# Reshaping a nanobody against a DUF4145 protein

The target was a DUF4145 domain-containing protein from Mycobacteriaceae, and the sequence used may represent a single domain of it.

Target sequence: MTEESTRSKMPISYSELALLEPKAAVLLMFNHLEGLLKRSFKHQYPDERQPDNVAALTKKLVSKGVIDARLKGRLDDLRERRNRIAHDDPRVTHQEADHYFNSLGDALHELTHTSLYR

Starting nanobody (VHH): EVQLVESGGGLVQAGGSLRLSCAASGRTFSIYDMGWFRQAPGKERTFVARIFIFNDSTYYADSVKGRFTISRDNAKNTVYLQMNSLKPEDTAIYYCAAINPFSSSDRVDYWGQGTQVTVSS

Here is the predicted structure of the unmutated complex.
């Protein structure tokens, strides 16, 4: 795109990445959510051992009453989908990547209503 | 509740400058892209500027590029829009926005109430 050369380093939007590289987009976007959650946990609970991954982190958040089982289930589904893509290397369509992105976005929005982000 | 509160709007002469501020309540600032939109009288709300959460890169509408600068202060949970070389066509209500970084449609999850900017000739 001609306008990209006139900007300082312009990032590819997630919707553009989903079009060009659907599998890479899913993997990258989940890693970003994981990073956000880890940083948020460290901020809220600085004296606790940092959980190593989202599965351990979400389990701990449920035990603390921060998220409910429904939100944990949504996060688990997103993690399991990413893991299947990483292990089985299936064909991923643009539409499937878009659905995954919107599900991540919905999960993020729900998280903003919990004590982790209020 | 998550809230975005704009300030710094007002009346300014063409060629002048204003700095808008948007304070975010809670921790939405640390997980959302932040942006500014504007709505001129009788027109649709249009994009102005965005600062990305993951790398702090910025993106601007062509009409403001080189004149407006978006920035953020993580310690104050505040995003700024520095507006220089203002023109009468910049007259609008300016809205702070929390833009979902994961949505494929670049959706805005939270809007501020807006602050009026009026640029007189």
């Amino acid at each position: 795109m001609t306008e990209e050369s006139t900007r300082s380093k312009m990032p590819i939007s997630y919707s553009e990445l989903a079009l060009l590289e659907p599998k890479a987009a899913v993997l990258l976007m989940f890693n970003h959510l994981e990073g956000l959650l880890k940083r948020s946990f460290k901020h809220q609970y600085p004296d606790e051992r940092q959980p190593d991954n989202v599965a351990a982190l979400t389990k701990k958040l449920v035990s603390k009453g921060v998220i409910d089982a429904r939100l944990k289930g949504r996060l688990d589904d997103l993690r399991e989908r990413r893991n299947r893509i990483a292990h089985d290397d299936p064909r991923v369509t643009h539409q499937e990547a878009d659905h995954y992105f919107n599900s991540l976005g919905d999960a993020l929005h729900e998280l903003t209503h919990t004590s982790l982000y209020r | 509740e998550v809230q975005l509160v704009e300030s710094g709007g007002g009346l300014v002469q063409a060629g002048g400058s204003l700095r808008l501020s948007c304070a975010a309540s809670g921790r939405t600032f640390s997980i959302y892209d932040m942006g500014w939109f504007r709505q001129a009288p009788g027109k649709e709300r249009t994009f102005v500027a965005r600062i990305f959460i993951f790398n702090d890169s910025t993106y601007y509408a062509d009409s403001v590029k080189g004149r407006f600068t978006i920035s953020r202060d993580n310690a104050k949970n505040t995003v700024y829009l520095q507006m220089n070389s203002l023109k009468p066509e910049d007259t609008a209500i300016y809205y702070c926005a929390a833009i979902n970084p994961f949505s494929s449609s670049d959706r805005v999850d939270y809007w501020g109430q807006g602050t009026q900017v009026t640029v007189s000739s």

The site was mostly helical. One stretch of the target supplied Met29, His32, Leu33 and Leu36, another ran from Phe101 to His113, and loop residues such as Pro11 and Tyr117 lay alongside. The nanobody met this surface with all three of its binding loops, CDR1, CDR2 and CDR3. Residues are numbered sequentially along each chain, without an antibody numbering scheme.

Every structure and binding outcome here was predicted by computer, and none was measured. Each trial made one substitution in the working design, meaning the best sequence up to that point, and was judged against it.

## I31V

The first trial shortened Ile31 in CDR1, which rested against the target's Leu36, Leu108 and Tyr117. The result was a predicted gain, and I31V entered the working design.

Valine kept the same partners with one carbon fewer. Elsewhere, the binder's Arg107 gained a hydrogen bond to the backbone of target Gly105, while its Arg27 lost one to the backbone of Leu116. A smaller branched side chain may fit this hydrophobic patch more comfortably.

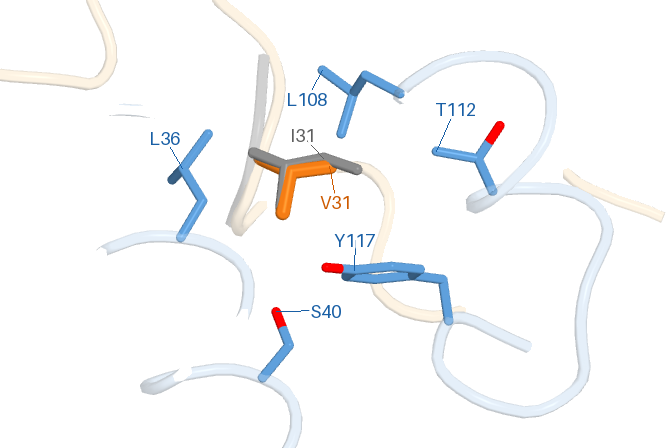
I31V, with the old side chain in gray, the new one in orange, and target residues Leu36, Ser40, Leu108, Thr112 and Tyr117 in blue. Dashes in these pictures mark polar contacts in a single prediction; only those that persist from model to model count as bonds in the text.

## D109N

Asp109 in CDR3 lay against the target's His109 and hydrogen-bonded to it. Swapping it for asparagine, which has a similar shape but no charge, made predicted binding much weaker, and the aspartate stayed.

Asparagine preserved both interactions with the histidine. However, the binder's Ser104 lost its hydrogen bonds to target Asn102, and Arg27 gave up a backbone bond with Tyr117 while gaining a bond to Gln44. The negative charge may have strengthened the histidine pairing or helped hold CDR3 in shape.

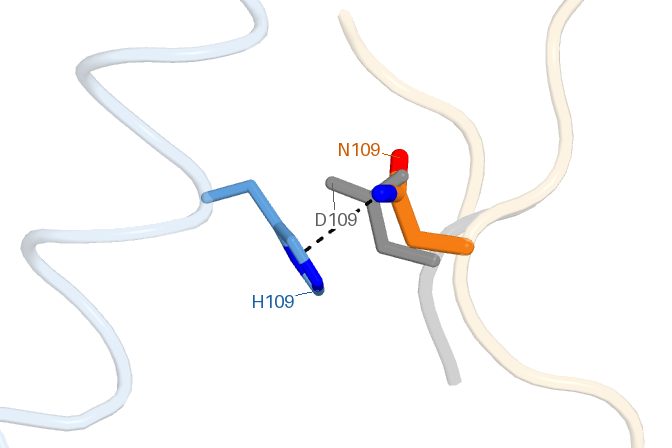
D109N beside the target's His109.

## Y59V

Tyr59 in CDR2 had no consistent partner on the target. Replacing it with valine left predicted binding about the same, so the substitution was not kept. Valine found no lasting contact either, suggesting that this position contributed little to the interface.

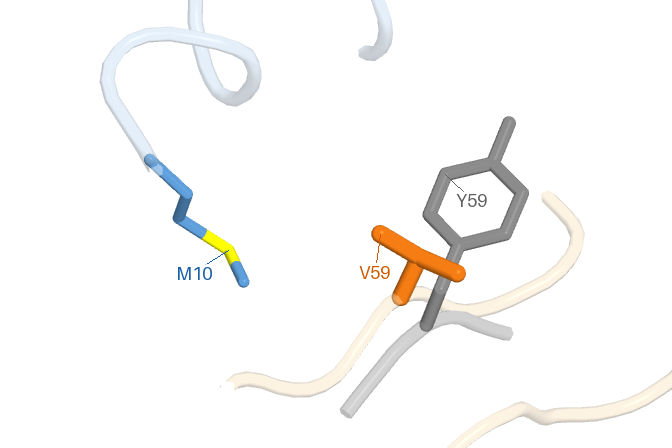
Y59V, shown with the target's Met10.

## Y32S

This trial removed the ring of Tyr32 in CDR1, which leaned on the target's Thr112. The calculation disfavored the substitution, and tyrosine was retained.

Serine made no sustained contact with the target. The binder's Phe52 picked up target Met10, but Ser104 and Arg107 lost hydrogen bonds to Asn102 and Gly105, respectively. Serine was probably too short to cover Thr112, and the missing ring may also have loosened CDR3.

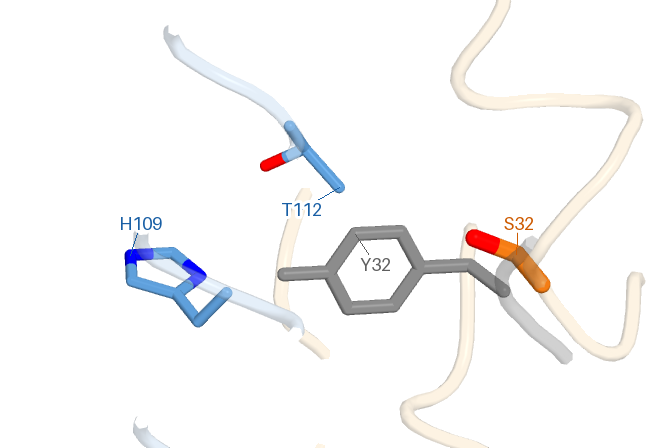
Y32S near the target's His109 and Thr112.

## R27L

Arg27 in CDR1 touched the target's His43 and Tyr117, hydrogen-bonding to the histidine and sharing a backbone hydrogen bond with the tyrosine. Leucine here brought a large predicted loss and was discarded.

The variant could not be placed reliably on the target, so there were no new contacts to interpret. A branched, hydrophobic side chain may have been awkward at this spot, but the cause remained uncertain.

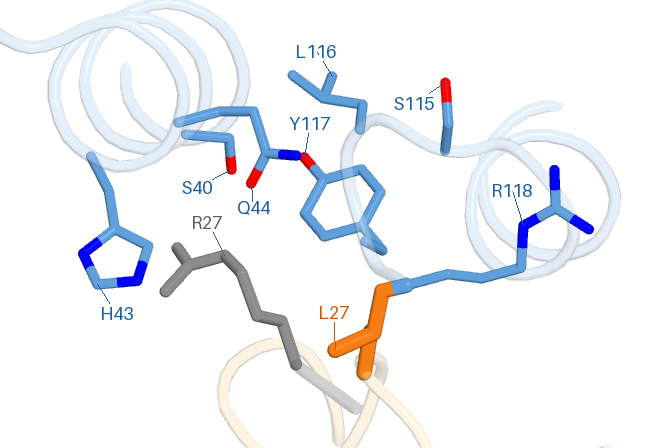
R27L, with target residues including Ser40, His43, Gln44 and Tyr117.

## S105I

Ser105 in CDR3 only grazed the target's Ser15. With isoleucine in its place, the calculation showed no clear preference, and the working design was unchanged.

Isoleucine made the same faint contact, and the binder's Arg107 lost its hydrogen bond to the Gly105 backbone. The added hydrophobic bulk apparently had nothing to bury itself against.

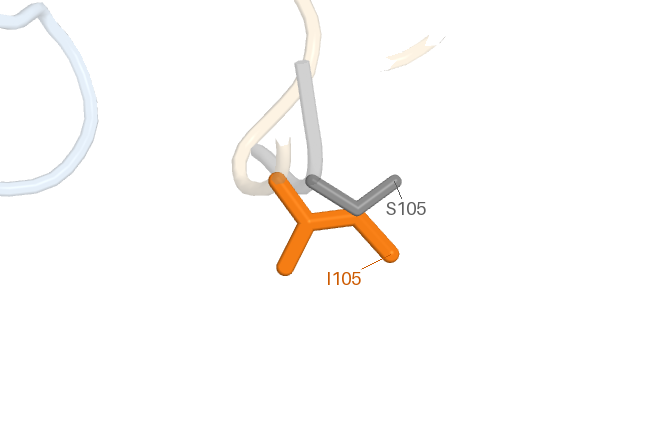
S105I, with no target residue close enough to be drawn.

## T58V

Thr58 in CDR2 brushed the target's Met10, and valine exchanged its hydroxyl for a methyl group. Predicted binding held about level, so threonine remained.

Valine lightly touched target Pro11 instead. The hydrogen bond from the binder's Arg107 to Gly105 again disappeared without a clear cost, suggesting that it was dispensable.

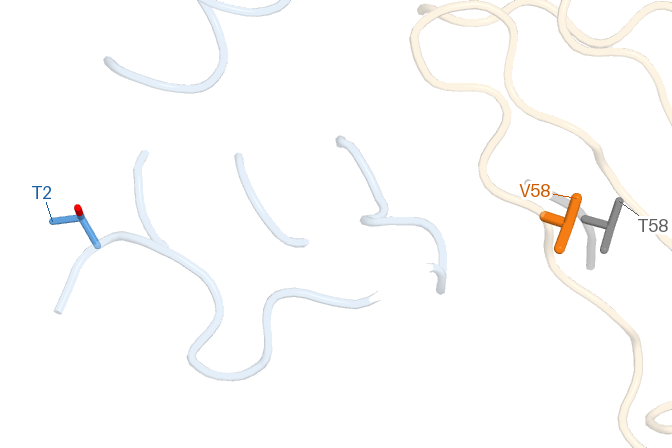
T58V, shown with the target's Thr2.

## T28I

Thr28 in CDR1 made only a glancing contact with the target's Tyr117. Changing it to isoleucine was predicted to boost binding, and T28I joined I31V in the working design.

Isoleucine settled against target Thr112. The binder's Phe52 also gained contact with Pro11, while Ser104 lost a backbone hydrogen bond to Ser15. The likely benefit was that a longer, nonpolar side chain could reach and cover part of Thr112, turning a marginal position into a useful one.

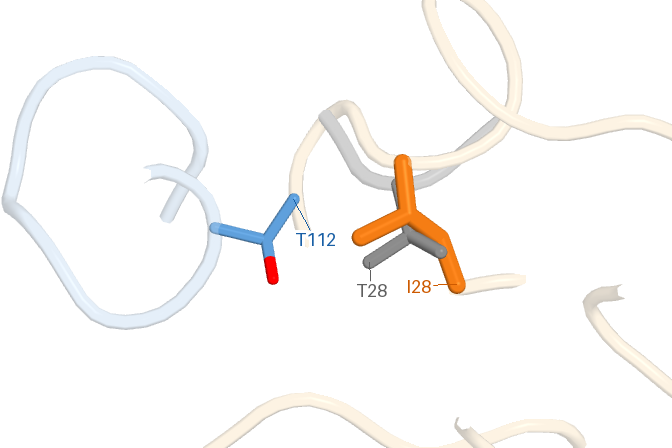
T28I next to the target's Thr112.

## F52I

Phe52 in CDR2 now rested on the target's Pro11. Putting isoleucine there produced neither a clear predicted gain nor a loss, and it was not adopted.

The shorter side chain had no persistent target contact. Aromatic rings often sit well against proline, but this pairing seemed to add little.

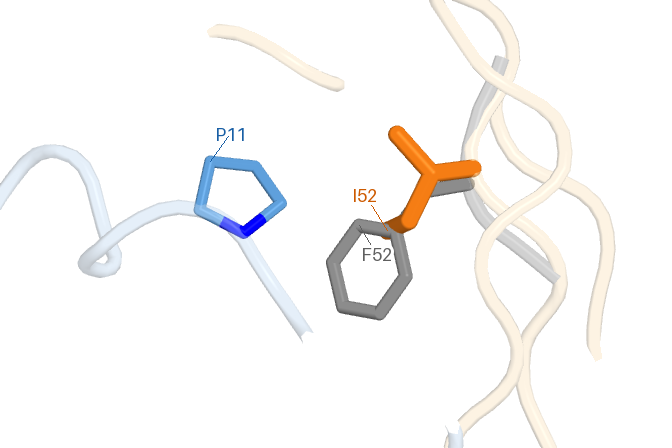
F52I near the target's Pro11.

## F54L

The ring of Phe54, also in CDR2, lay against the target's His32 and Leu36. Predicted binding was essentially unchanged with leucine, so phenylalanine stayed.

Leucine only skimmed target Tyr14 and His32. Since the looser fit carried no evident penalty, the ring was probably a secondary part of the interface.

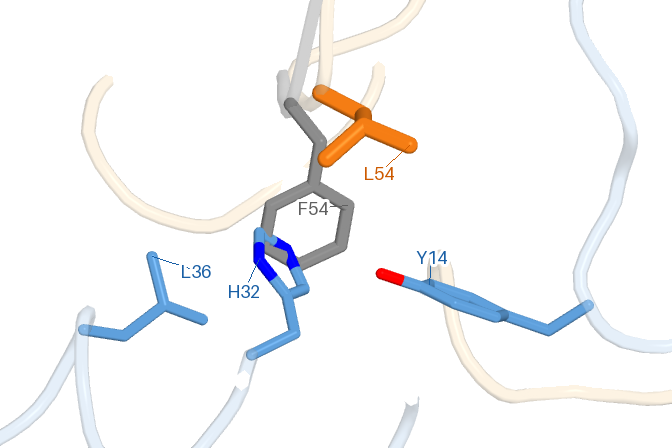
F54L with the target's Tyr14, His32 and Leu36.

## Y110R

Tyr110 in CDR3 sat against the target's His109 and hydrogen-bonded to Thr112 and His113. The calculation rated arginine about equally, and the working design kept tyrosine.

Arginine held on to only the Thr112 bond. Meanwhile, the binder's Tyr32 gained a hydrogen bond to Thr112, and its Ser104 gained one to target Asp98. These new bonds may have offset what was lost with the ring.

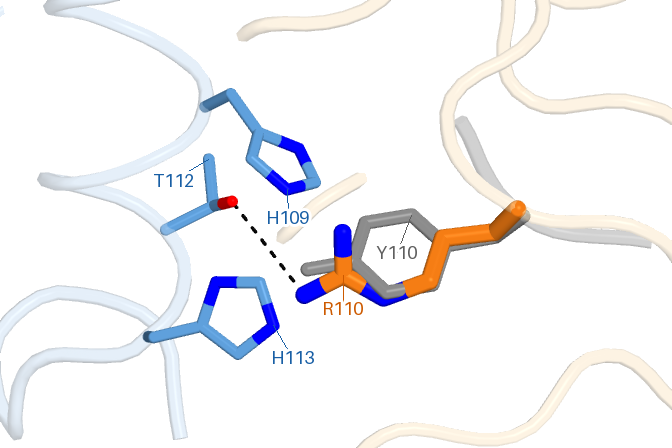
Y110R beside the target's His109, Thr112 and His113.

## F52L

This trial returned to Phe52 and its contact with the target's Pro11, this time with leucine. Predicted binding stayed much as it was, and leucine was not carried forward.

Unlike isoleucine, leucine maintained the proline contact. All three residues fared similarly whether or not they reached Pro11, which strengthened the inference that this contact mattered little.

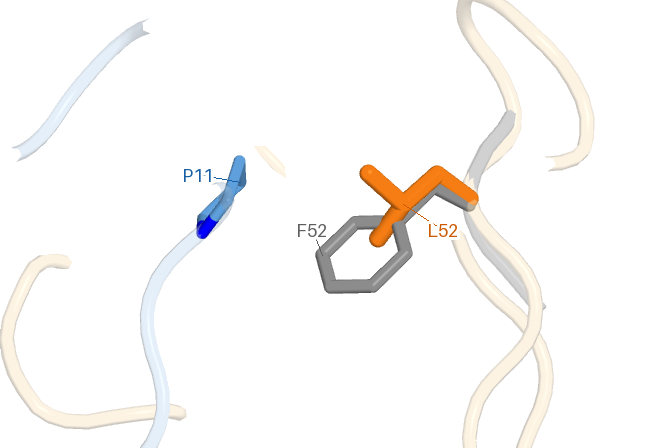
F52L near the target's Pro11.

## R107M

Arg107 in CDR3 formed a salt bridge with the target's Asp106. Methionine, also long and flexible but uncharged, was predicted to diminish binding and was set aside.

It found no stable partner on the target, and a new hydrogen bond from the binder's Arg27 to Ser40 did not make up the difference. The loss of the charge pair was the simplest explanation.

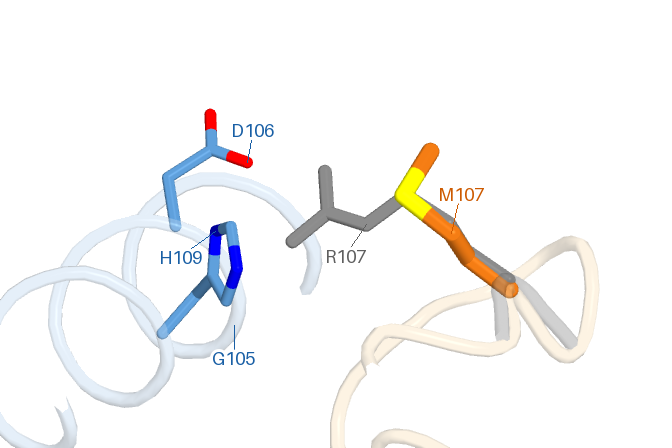
R107M with the target's Gly105, Asp106 and His109.

## N100V

Asn100 in CDR3 nestled against the target's Gly105 and hydrogen-bonded to its backbone. Valine was strongly disfavored by the calculation, so asparagine remained.

No trustworthy binding arrangement emerged for the variant. Glycine has no side chain, which leaves the helix backbone accessible to a polar group such as the asparagine amide. Valine's side chain cannot form that bond, and its branching may also have crowded the helix.

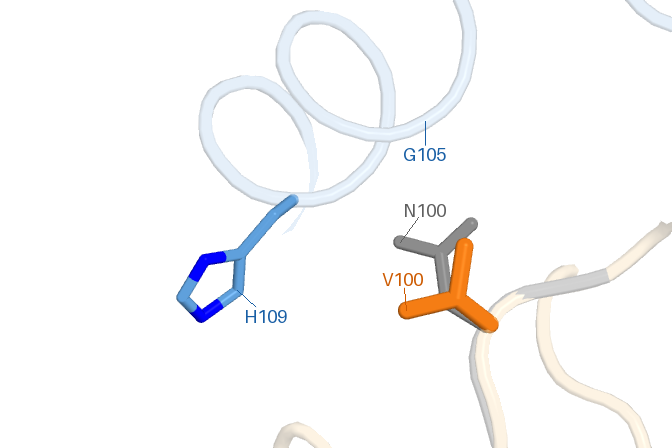
N100V laid onto the earlier design's pose, with the target's Gly105 and His109.

## R27G

By this point, Arg27 in CDR1 still touched the target's His43 and Tyr117 and shared a backbone hydrogen bond with the latter. Glycine removed the side chain entirely. Predicted binding was stronger, and R27G was added to the working design alongside T28I and I31V.

Only a faint contact with Tyr117 remained, so new contacts did not explain the gain. Arginine was evidently dispensable, which suggested that the earlier R27L loss came from something leucine introduced, although that trial preceded T28I. Glycine may have relieved crowding or let CDR1 adopt a more suitable backbone shape.

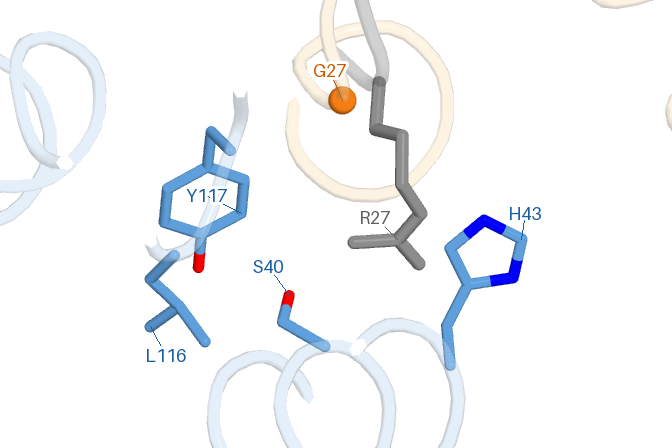
R27G with the target's Ser40, His43, Leu116 and Tyr117.

## F102D

Phe102 in CDR3 reached into a largely hydrophobic pocket formed by the target's Met29, His32, Leu33, Leu36, Phe101, Leu104, Gly105 and Leu108. Aspartate caused a large predicted loss and was rejected.

The prediction no longer settled on a dependable complex. Aspartate would probably leave much of the pocket empty while burying a charge among nonpolar side chains, both of which are costly.

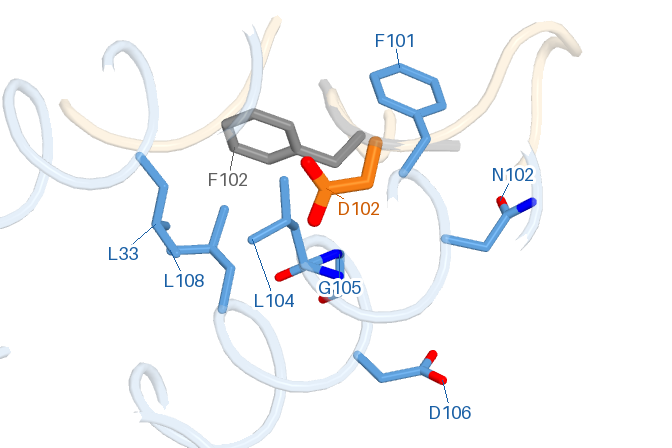
F102D laid onto the earlier design's pose, with target residues including Leu33, Phe101, Leu104 and Leu108.

## The resulting design

The best design overall carried R27G/T28I/I31V, all in CDR1. Its predicted binding was much stronger than that of the starting nanobody, and its interface was modelled with confidence.

Final sequence: EVQLVESGGGLVQAGGSLRLSCAASGGIFSVYDMGWFRQAPGKERTFVARIFIFNDSTYYADSVKGRFTISRDNAKNTVYLQMNSLKPEDTAIYYCAAINPFSSSDRVDYWGQGTQVTVSS

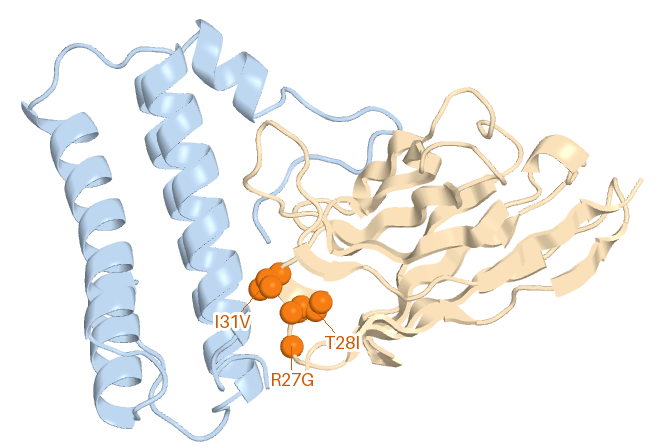
The whole final complex, with the target in pale blue, the binder in pale orange and the side chains that differ from the start as orange spheres.

## What this target wants from a binder

The predictions favored an interface anchored by CDR3. The binder's Phe102 filled the hydrophobic pocket between the helices, and its Asn100 offered an amide to the backbone of target Gly105. A positive Arg107 paired with target Asp106, and a negative Asp109 sat against target His109. Only one alternative was tried at each position, but the results argue against putting a charge in the pocket, making position 100 nonpolar or neutralizing either charged residue.

In CDR1, the calculation favored a compact valine at 31 against the target's Leu36, Leu108 and Tyr117, with isoleucine at 28 and a tyrosine ring at 32 covering Thr112. At 27 it preferred glycine to arginine, and leucine is the residue to avoid.

Binder positions 52, 54, 58, 59, 105 and 110 tolerated the substitutions tried, with no clear predicted benefit. Added hydrophobic bulk was favored at 28, where it reached the target surface, but made little difference at 105, where it hardly did.